Interviewer: The target is a bacterial helix-turn-helix transcriptional regulator.

Target sequence: MNDPQIEQKLIQVGQRLKALRKAKGYTNYEQFAYEHNIGRAQYGRYEKGSDLRLSSLFKVLQAMDISPEEFFREGFEEIGKNDK

Starting nanobody: QVQLQESGGGLVAAGGSLRLSCAASGNIFNIIFMGWYRQAPGKERELVASISSSGSTHYADSVKGRFTISRDNAKNTVYLAMASLKPEDTAVYYCAALDLSLVTVKDFGGDGYHYWGQGTQVTVSS

Predicted complex (target, then binder):
């Protein structure tokens, strides 16, 4: 995907996952991934802004006990926005 | 902007109990996690307990079974009930809050929390 706006939003998703993991008390992303049956290297790439399947994102949000609404509540308003 | 105000600290004998409170005010709509950290003199600040907006909790191993974090969403207040206190629990306790709207494209290298209270002293005498 060559859309810089989309790339920036993927990075933002990754940073939010990192913040949530740390807020849950996991200083080590590999431990978080292992305890929740998520591939460790794969999860590490999500935190760095790699693209991911929607099902993978939902699995991670379940592990965080965070709803998609809470996760996306602010900061993604430009996605799907038409000129008004 | 969010302000956090701790209360409930003090001096207590070993084996005793205390209940800390943290009232949040301001633009709290996006506060997803709140937690308690503590810092003893000469030590690194450490996470004691955290609670999500849905009520999911996490505890440091050193406090499991003795401390309980809870949340009253109507009052925007988080509590830390501390029981069976030990001298090693002596520290300044800080309330902290995570605002996901502040998590942007920049690398997030901190403790995962953006807002911090001023701290409340807990002293457990032997």
């Amino acid at each position: 995907m060559n859309d810089p706006q989309i790339e920036q939003k993927l990075i933002q998703v990754g940073q939010r996952l990192k913040a949530l993991r740390k807020a849950k008390g996991y200083t080590n992303y590999e431990q978080f991934a292992y305890e929740h049956n998520i591939g460790r290297a794969q999860y590490g790439r999500y935190e760095k802004g790699s693209d991911l399947r929607l099902s993978s994102l939902f699995k991670v949000l379940q592990a965080m006990d965070i709803s998609p609404e809470e996760f996306f509540r602010e900061g993604f308003e430009e996605i799907g926005k038409n000129d008004k | 902007q969010v302000q956090l105000q701790e209360s409930g600290g003090g001096l207590v004998a070993a084996g005793g109990s205390l209940r800390l409170s943290c009232a949040a005010s301001g633009n709290i709509f996006n506060i997803i996690f709140m937690g308690w950290y503590r810092q003893a003199p000469g030590k690194e600040r450490e996470l004691v307990a955290s609670i999500s907006s849905s009520g999911s909790t996490h505890y440091a191993d050193s406090v499991k079974g003795r401390f309980t974090i809870s949340r009253d969403n109507a009052k925007n207040t988080v509590y830390l009930a501390m029981a069976s206190l030990k001298p090693e629990d002596t520290a300044v306790y800080y309330c902290a809050a995570l605002d996901l709207s502040l998590v942007t494209v920049k690398d997030f290298g901190g403790d995962g929390y953006h807002y911090w209270g001023q701290g409340t002293q807990v002293t457990v005498s032997s």

Designer: Every structure and every change in binding here is a model's prediction, and none is measured.

Interviewer: Numbering sequentially along each chain, the first mutation is K106T, in the binder's CDR3. The lysine only grazes target Q15. What happens?

Designer: Computed binding holds steady. Threonine stays just as peripheral, which suggests the lysine contributes little. Elsewhere, binder S54 gains a hydrogen bond to target D65. The starting design remains the incumbent, the one to beat.

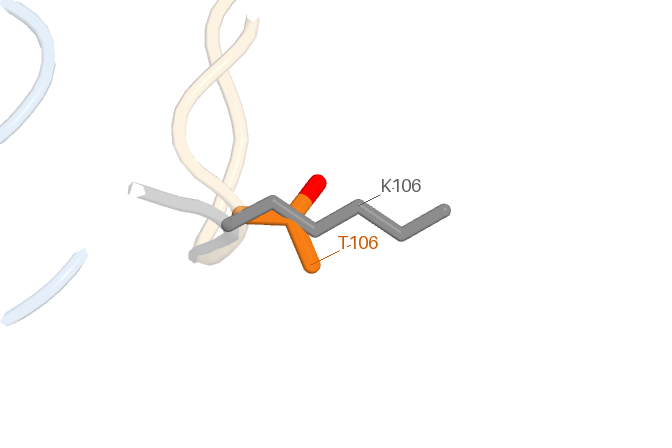
K106T is shown with the old side chain gray and the new one orange; target residues, blue in close-ups, are too distant to appear. Only one of the repeated predictions is pictured each time, with dashes for its possible hydrogen bonds; some don't hold up in repeat predictions, and the text doesn't count them.

Interviewer: What about G110A+G112R in CDR3? The G110 backbone hydrogen-bonds to target K22, while G112 brushes target A19 and K22.

Designer: Computed binding goes down sharply, and the pair is dropped. The nanobody cannot be placed reliably, so there are no new contacts to interpret. The loop may need glycine's small size or backbone freedom, but either mutation could be responsible.

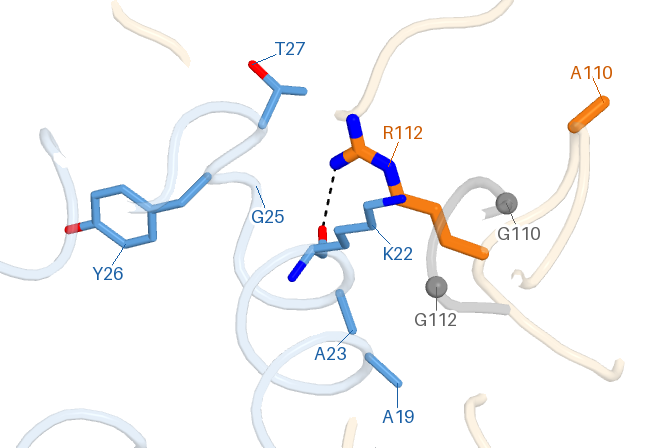
G110A+G112R is shown near target A19, K22, A23 and Y26.

Interviewer: Next is F33I+K106T. In CDR1, F33 rests against target L20, A23, K24 and I66, and K106 again skims target Q15.

Designer: The pair is computed to be favorable and becomes the incumbent. I33 keeps target L20, A23 and K24 but gives up I66. T106 still skims Q15, and binder S54 again gains its bond to target D65. Since K106T alone gives that bond without benefit, F33I probably deserves the credit. A compact side chain, branched near the backbone, may fit this helix surface better than a ring.

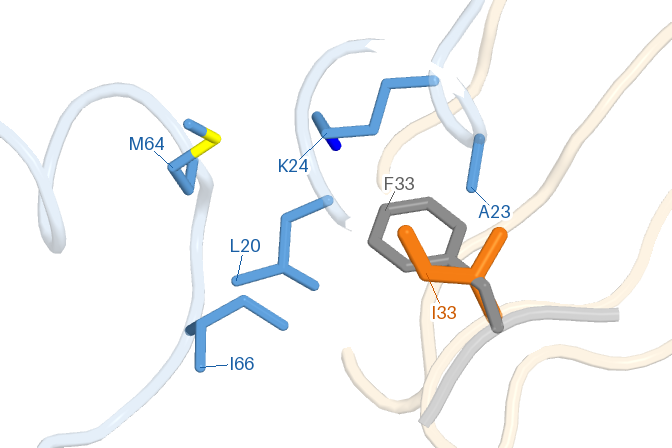
F33I is shown with target L20, A23, K24, M64 and I66.

Interviewer: On that background, how does F29V+G109V fare? F29 in CDR1 lies against target R73 and bonds to it through the backbone. G109 in CDR3 just reaches target K22.

Designer: Computed binding is about the same, so the incumbent stays. V29 preserves both interactions with R73, V109 has no lasting target contact, and binder S52 gains a hydrogen bond to target D65. The ring at position 29 appears dispensable.

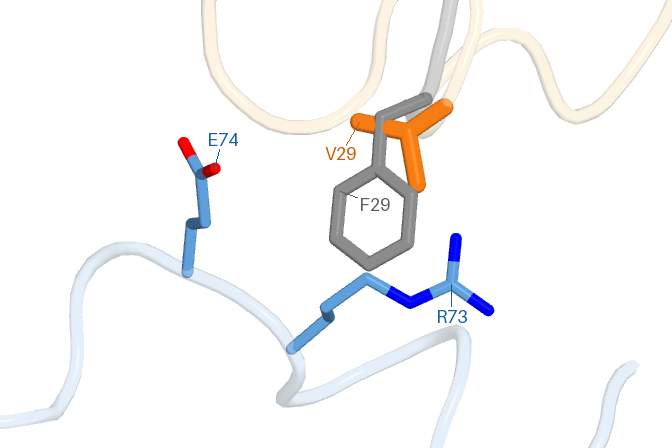
F29V is shown beside target R73 and E74.

Interviewer: In CDR2, S56 hydrogen-bonds to target K24 and D65 and leans on D65. What does S56Q do?

Designer: It leaves computed binding level and is not kept. Glutamine retains the K24 bond and the D65 packing but loses the D65 bond. Binder S52 forms one to D65 instead, which may compensate.

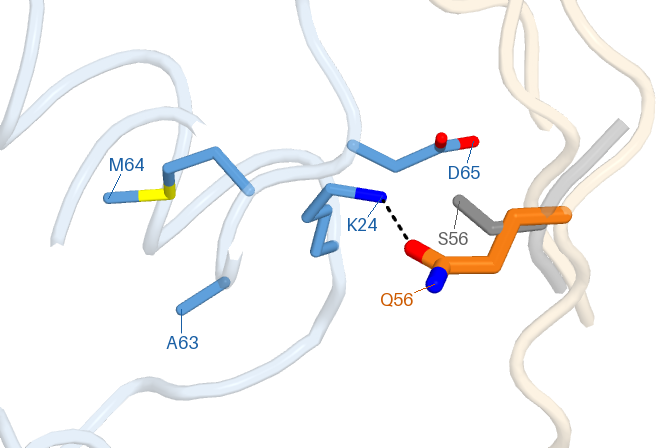
S56Q is shown with target K24, A63, M64 and D65.

Interviewer: And I33V+G109S? Binder I33 covers target L20, A23 and K24, while G109 grazes target K22.

Designer: There is no real change in computed binding, and the incumbent stands. V33 reaches only A23, and S109 still grazes K22. The backbone of binder F108 gains hydrogen bonds to target Q15 and K18. Those might offset the lost packing, or valine may simply be adequate.

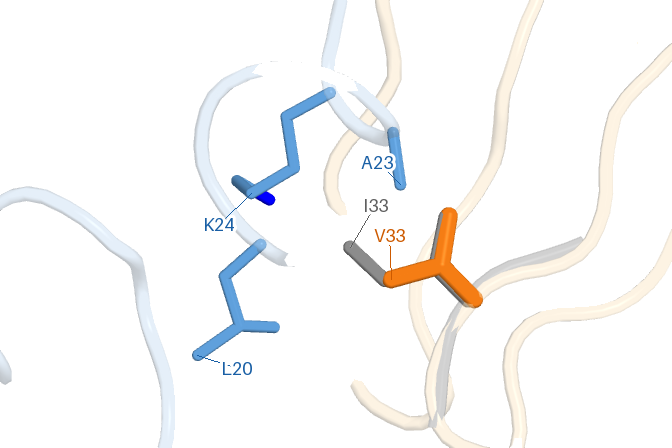
I33V is shown against target L20, A23 and K24.

Interviewer: Take F29D. The binder's phenylalanine has its packing and backbone bond with target R73.

Designer: That mutation is computed to be unfavorable and is discarded. Aspartate keeps the backbone bond but loses the packing, and no salt bridge appears despite the opposite charges. Given that valine is tolerated, this position probably needs a nonpolar surface to lay against the arginine.

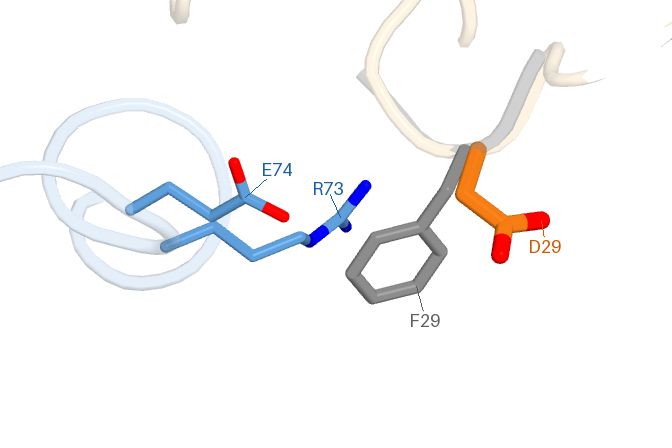
F29D is shown beside target R73 and E74.

Interviewer: What comes of I33L+T104M? I33 sits on target L20, A23 and K24, and T104 in CDR3 lightly touches target Q12 and Q15.

Designer: Computed binding goes down, so neither is kept. L33 holds only A23, while M104 settles against Q12 and Q15. The neighbors shift too. Binder I32 trades target I66 for R73, and binder S52 and S53 gain hydrogen bonds to target E70. Binder N30 and S54 lose theirs to target E74 and D65, respectively. Leucine's different branching may displace CDR1 and CDR2, but methionine's part cannot be separated out.

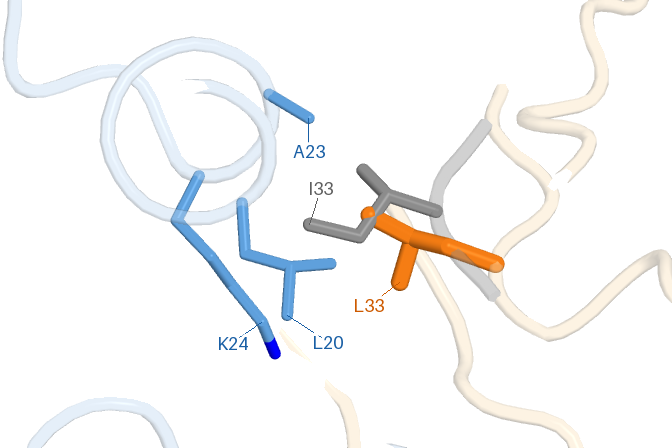
I33L is shown against target L20, A23 and K24.

Interviewer: Now F108V, in CDR3. The phenylalanine makes only glancing contact with target Q15.

Designer: Computed binding goes up, making this the incumbent. V108 nestles against target Q15, K18 and A19, and its backbone hydrogen-bonds to Q15 and K18. The smaller side chain likely lets the loop lie closer to the helix.

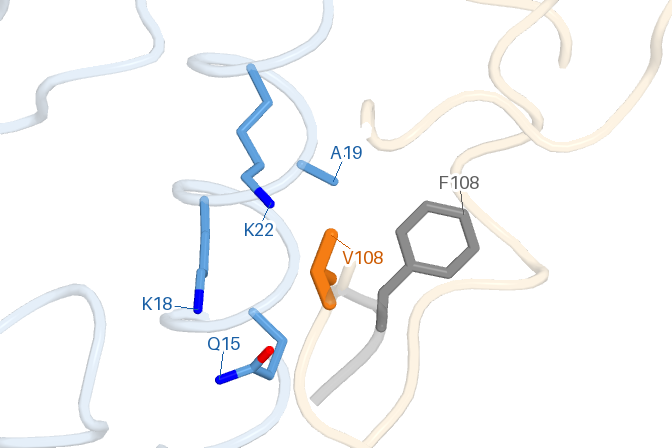
F108V is shown with target Q15, K18, A19 and K22.

Interviewer: How about L98Y+G110M, also in CDR3? L98 contacts target A19, L20 and A23, and G110 has its backbone bond to target K22.

Designer: This variant is computed to be strongly unfavorable and is set aside. Y98 loses A19, and M110 merely brushes K22, without the bond. Binder I32 comes off target I66 and E70, and binder I33 off target L20. New contacts from binder L47 to target G25 and binder S50 to target K24 do not make up for it. Added bulk at either position may pry the surfaces apart. Both variants that replace G110 fare very poorly, though neither isolates it.

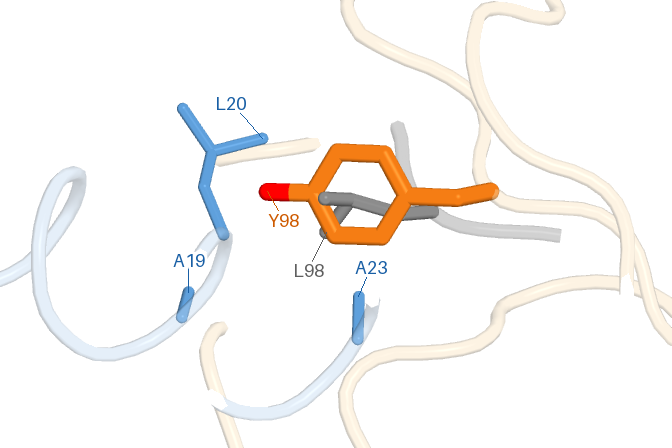
L98Y is shown with target A19, L20 and A23.

Interviewer: S52 in CDR2 sits at the fringe of target K24 and D65. What happens with S52T?

Designer: Computed binding hardly moves, so serine stays. T52 hydrogen-bonds to D65, but binder S54 and S56 each lose a bond to that residue, and binder S50 loses one to the backbone of target A23. It looks like a reshuffling of polar contacts with no net gain.

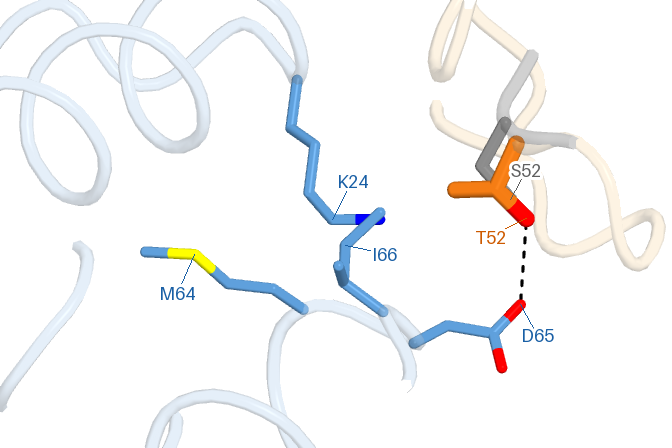
S52T is shown with target K24, M64, D65 and I66.

Interviewer: And I32V in CDR1, where isoleucine presses on target I66 and E70?

Designer: It is computed to be favorable and joins the incumbent. V32 keeps I66 and lets go of E70, while binder S52 gains a hydrogen bond to target D65. That bond also appears in neutral variants, so the contacts don't fully explain the gain. Trimming a methyl group may ease crowding.

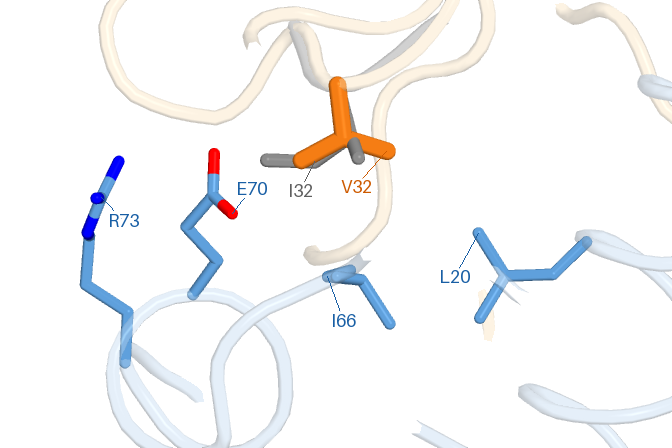
I32V is shown with target L20, I66, E70 and R73.

Interviewer: What does T104G do? Binder T104 now has faint contacts with target I11, Q12 and Q15.

Designer: It sends computed binding down, and threonine is retained. G104 only skims Q15. Binder V103 loses its backbone bond to target R16, and binder V105 loses its packing against target Q8 and I11. Threonine probably holds the loop in a shape that presents those neighbors, whereas glycine leaves it too flexible.

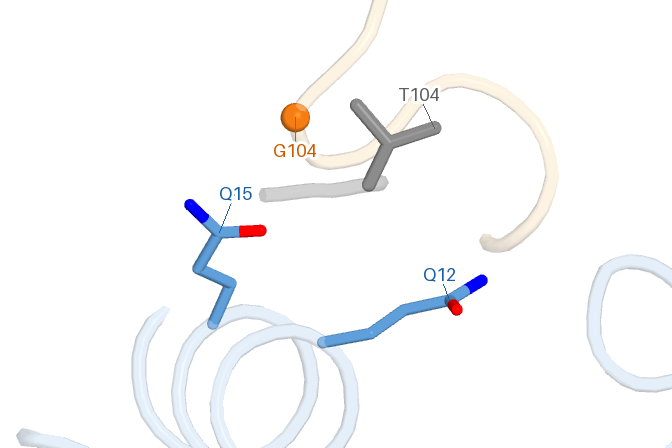
T104G is shown near target Q12 and Q15.

Interviewer: Consider S54N in CDR2. The serine hydrogen-bonds to target D65.

Designer: The effect is computed to be neutral, leaving the incumbent in place. N54 rests against D65 without that bond, and binder S52 loses its D65 bond too. These particular bonds seem to count for little.

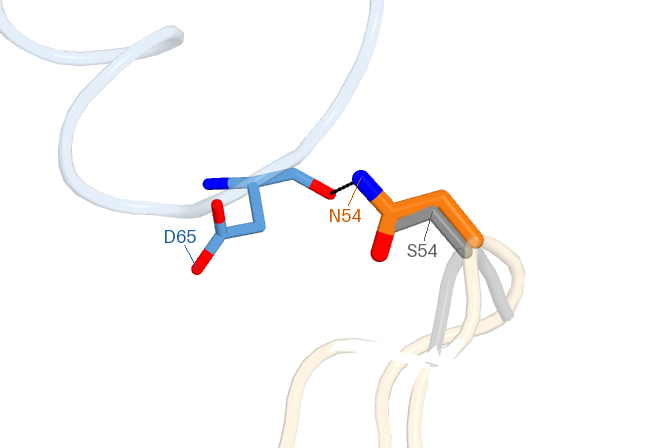
S54N is shown beside target D65.

Interviewer: What about L100I in CDR3? Leucine lies against target R16, L20 and F71, with a backbone bond to R16.

Designer: Computed binding is essentially unchanged, and leucine stays. I100 keeps everything but F71, while binder L98 slips off target L20 and A23. The preserved backbone bond and remaining nonpolar contact may be enough.

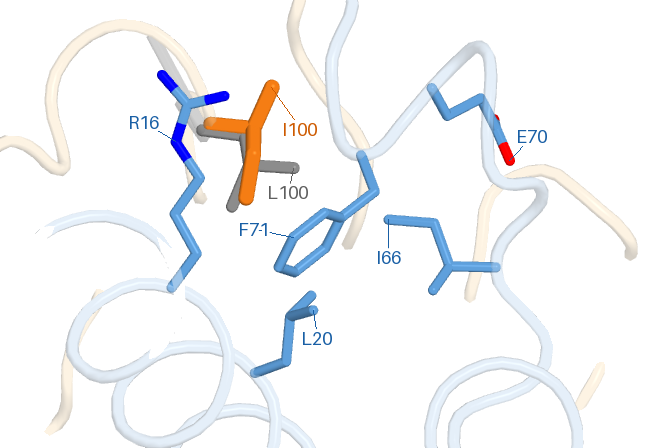
L100I is shown with target R16, L20, I66, E70 and F71.

Interviewer: How does S54G+D111T fare? S54 has its hydrogen bond to target D65, and D111 in CDR3 grazes target K22 and A23.

Designer: With this pair computed binding goes up, and both mutations are carried forward. G54 only brushes D65, and T111 is as marginal as the aspartate. However, binder S50 now rests on target K24 and bonds to its backbone, and binder S52 packs against D65. Glycine may let CDR2 settle closer, or threonine may suit CDR3 better. No variant separates the two.

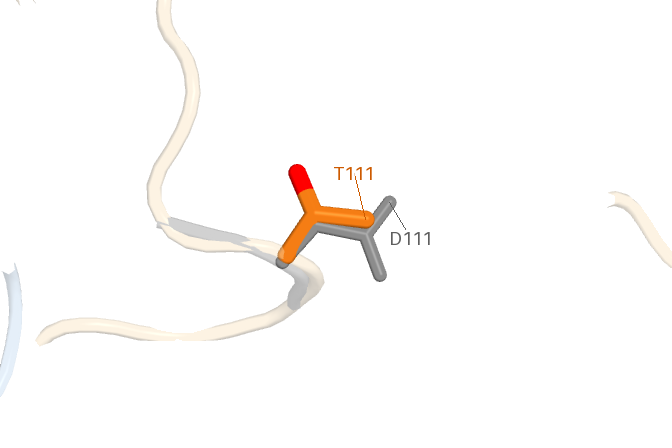
D111T is shown with no target residue near enough to be drawn.

Interviewer: Which design is best overall?

Designer: The one carrying I32V+F33I+S54G+K106T+F108V+D111T. Its computed binding is far above that of the start, and its interface is predicted with confidence.

Final sequence: QVQLQESGGGLVAAGGSLRLSCAASGNIFNIVIMGWYRQAPGKERELVASISSGGSTHYADSVKGRFTISRDNAKNTVYLAMASLKPEDTAVYYCAALDLSLVTVTDVGGTGYHYWGQGTQVTVSS

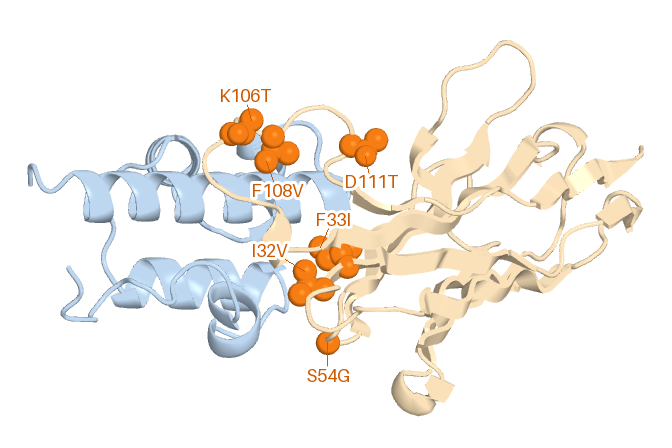
The final complex is shown with the target pale blue, the binder pale orange and the side chains that differ from the start as orange spheres.

Interviewer: So what does this target want from a binder?

Designer: The predictions favor compact nonpolar side chains along the target helix from Q8 to K24. Binder I33, L98 and L100 gather around target L20, while binder V103, V105 and V108 cover the stretch from target Q8 to A19. Binder V32 meets target I66. At positions 32, 33 and 108, smaller branched residues do better than the originals.

Around that core, the predictions favor a nonpolar binder residue at 29 against target R73, and they retain a salt bridge from binder D107 to target K18. Small polar CDR2 residues serve target K24, D65 and E70, with some freedom in which bonds form.

They argue against aspartate at binder position 29 and glycine at 104. Less certainly, because these mutations come in pairs, they also argue against replacing G110, adding bulk at 98, 104 or 112, or placing leucine at 33.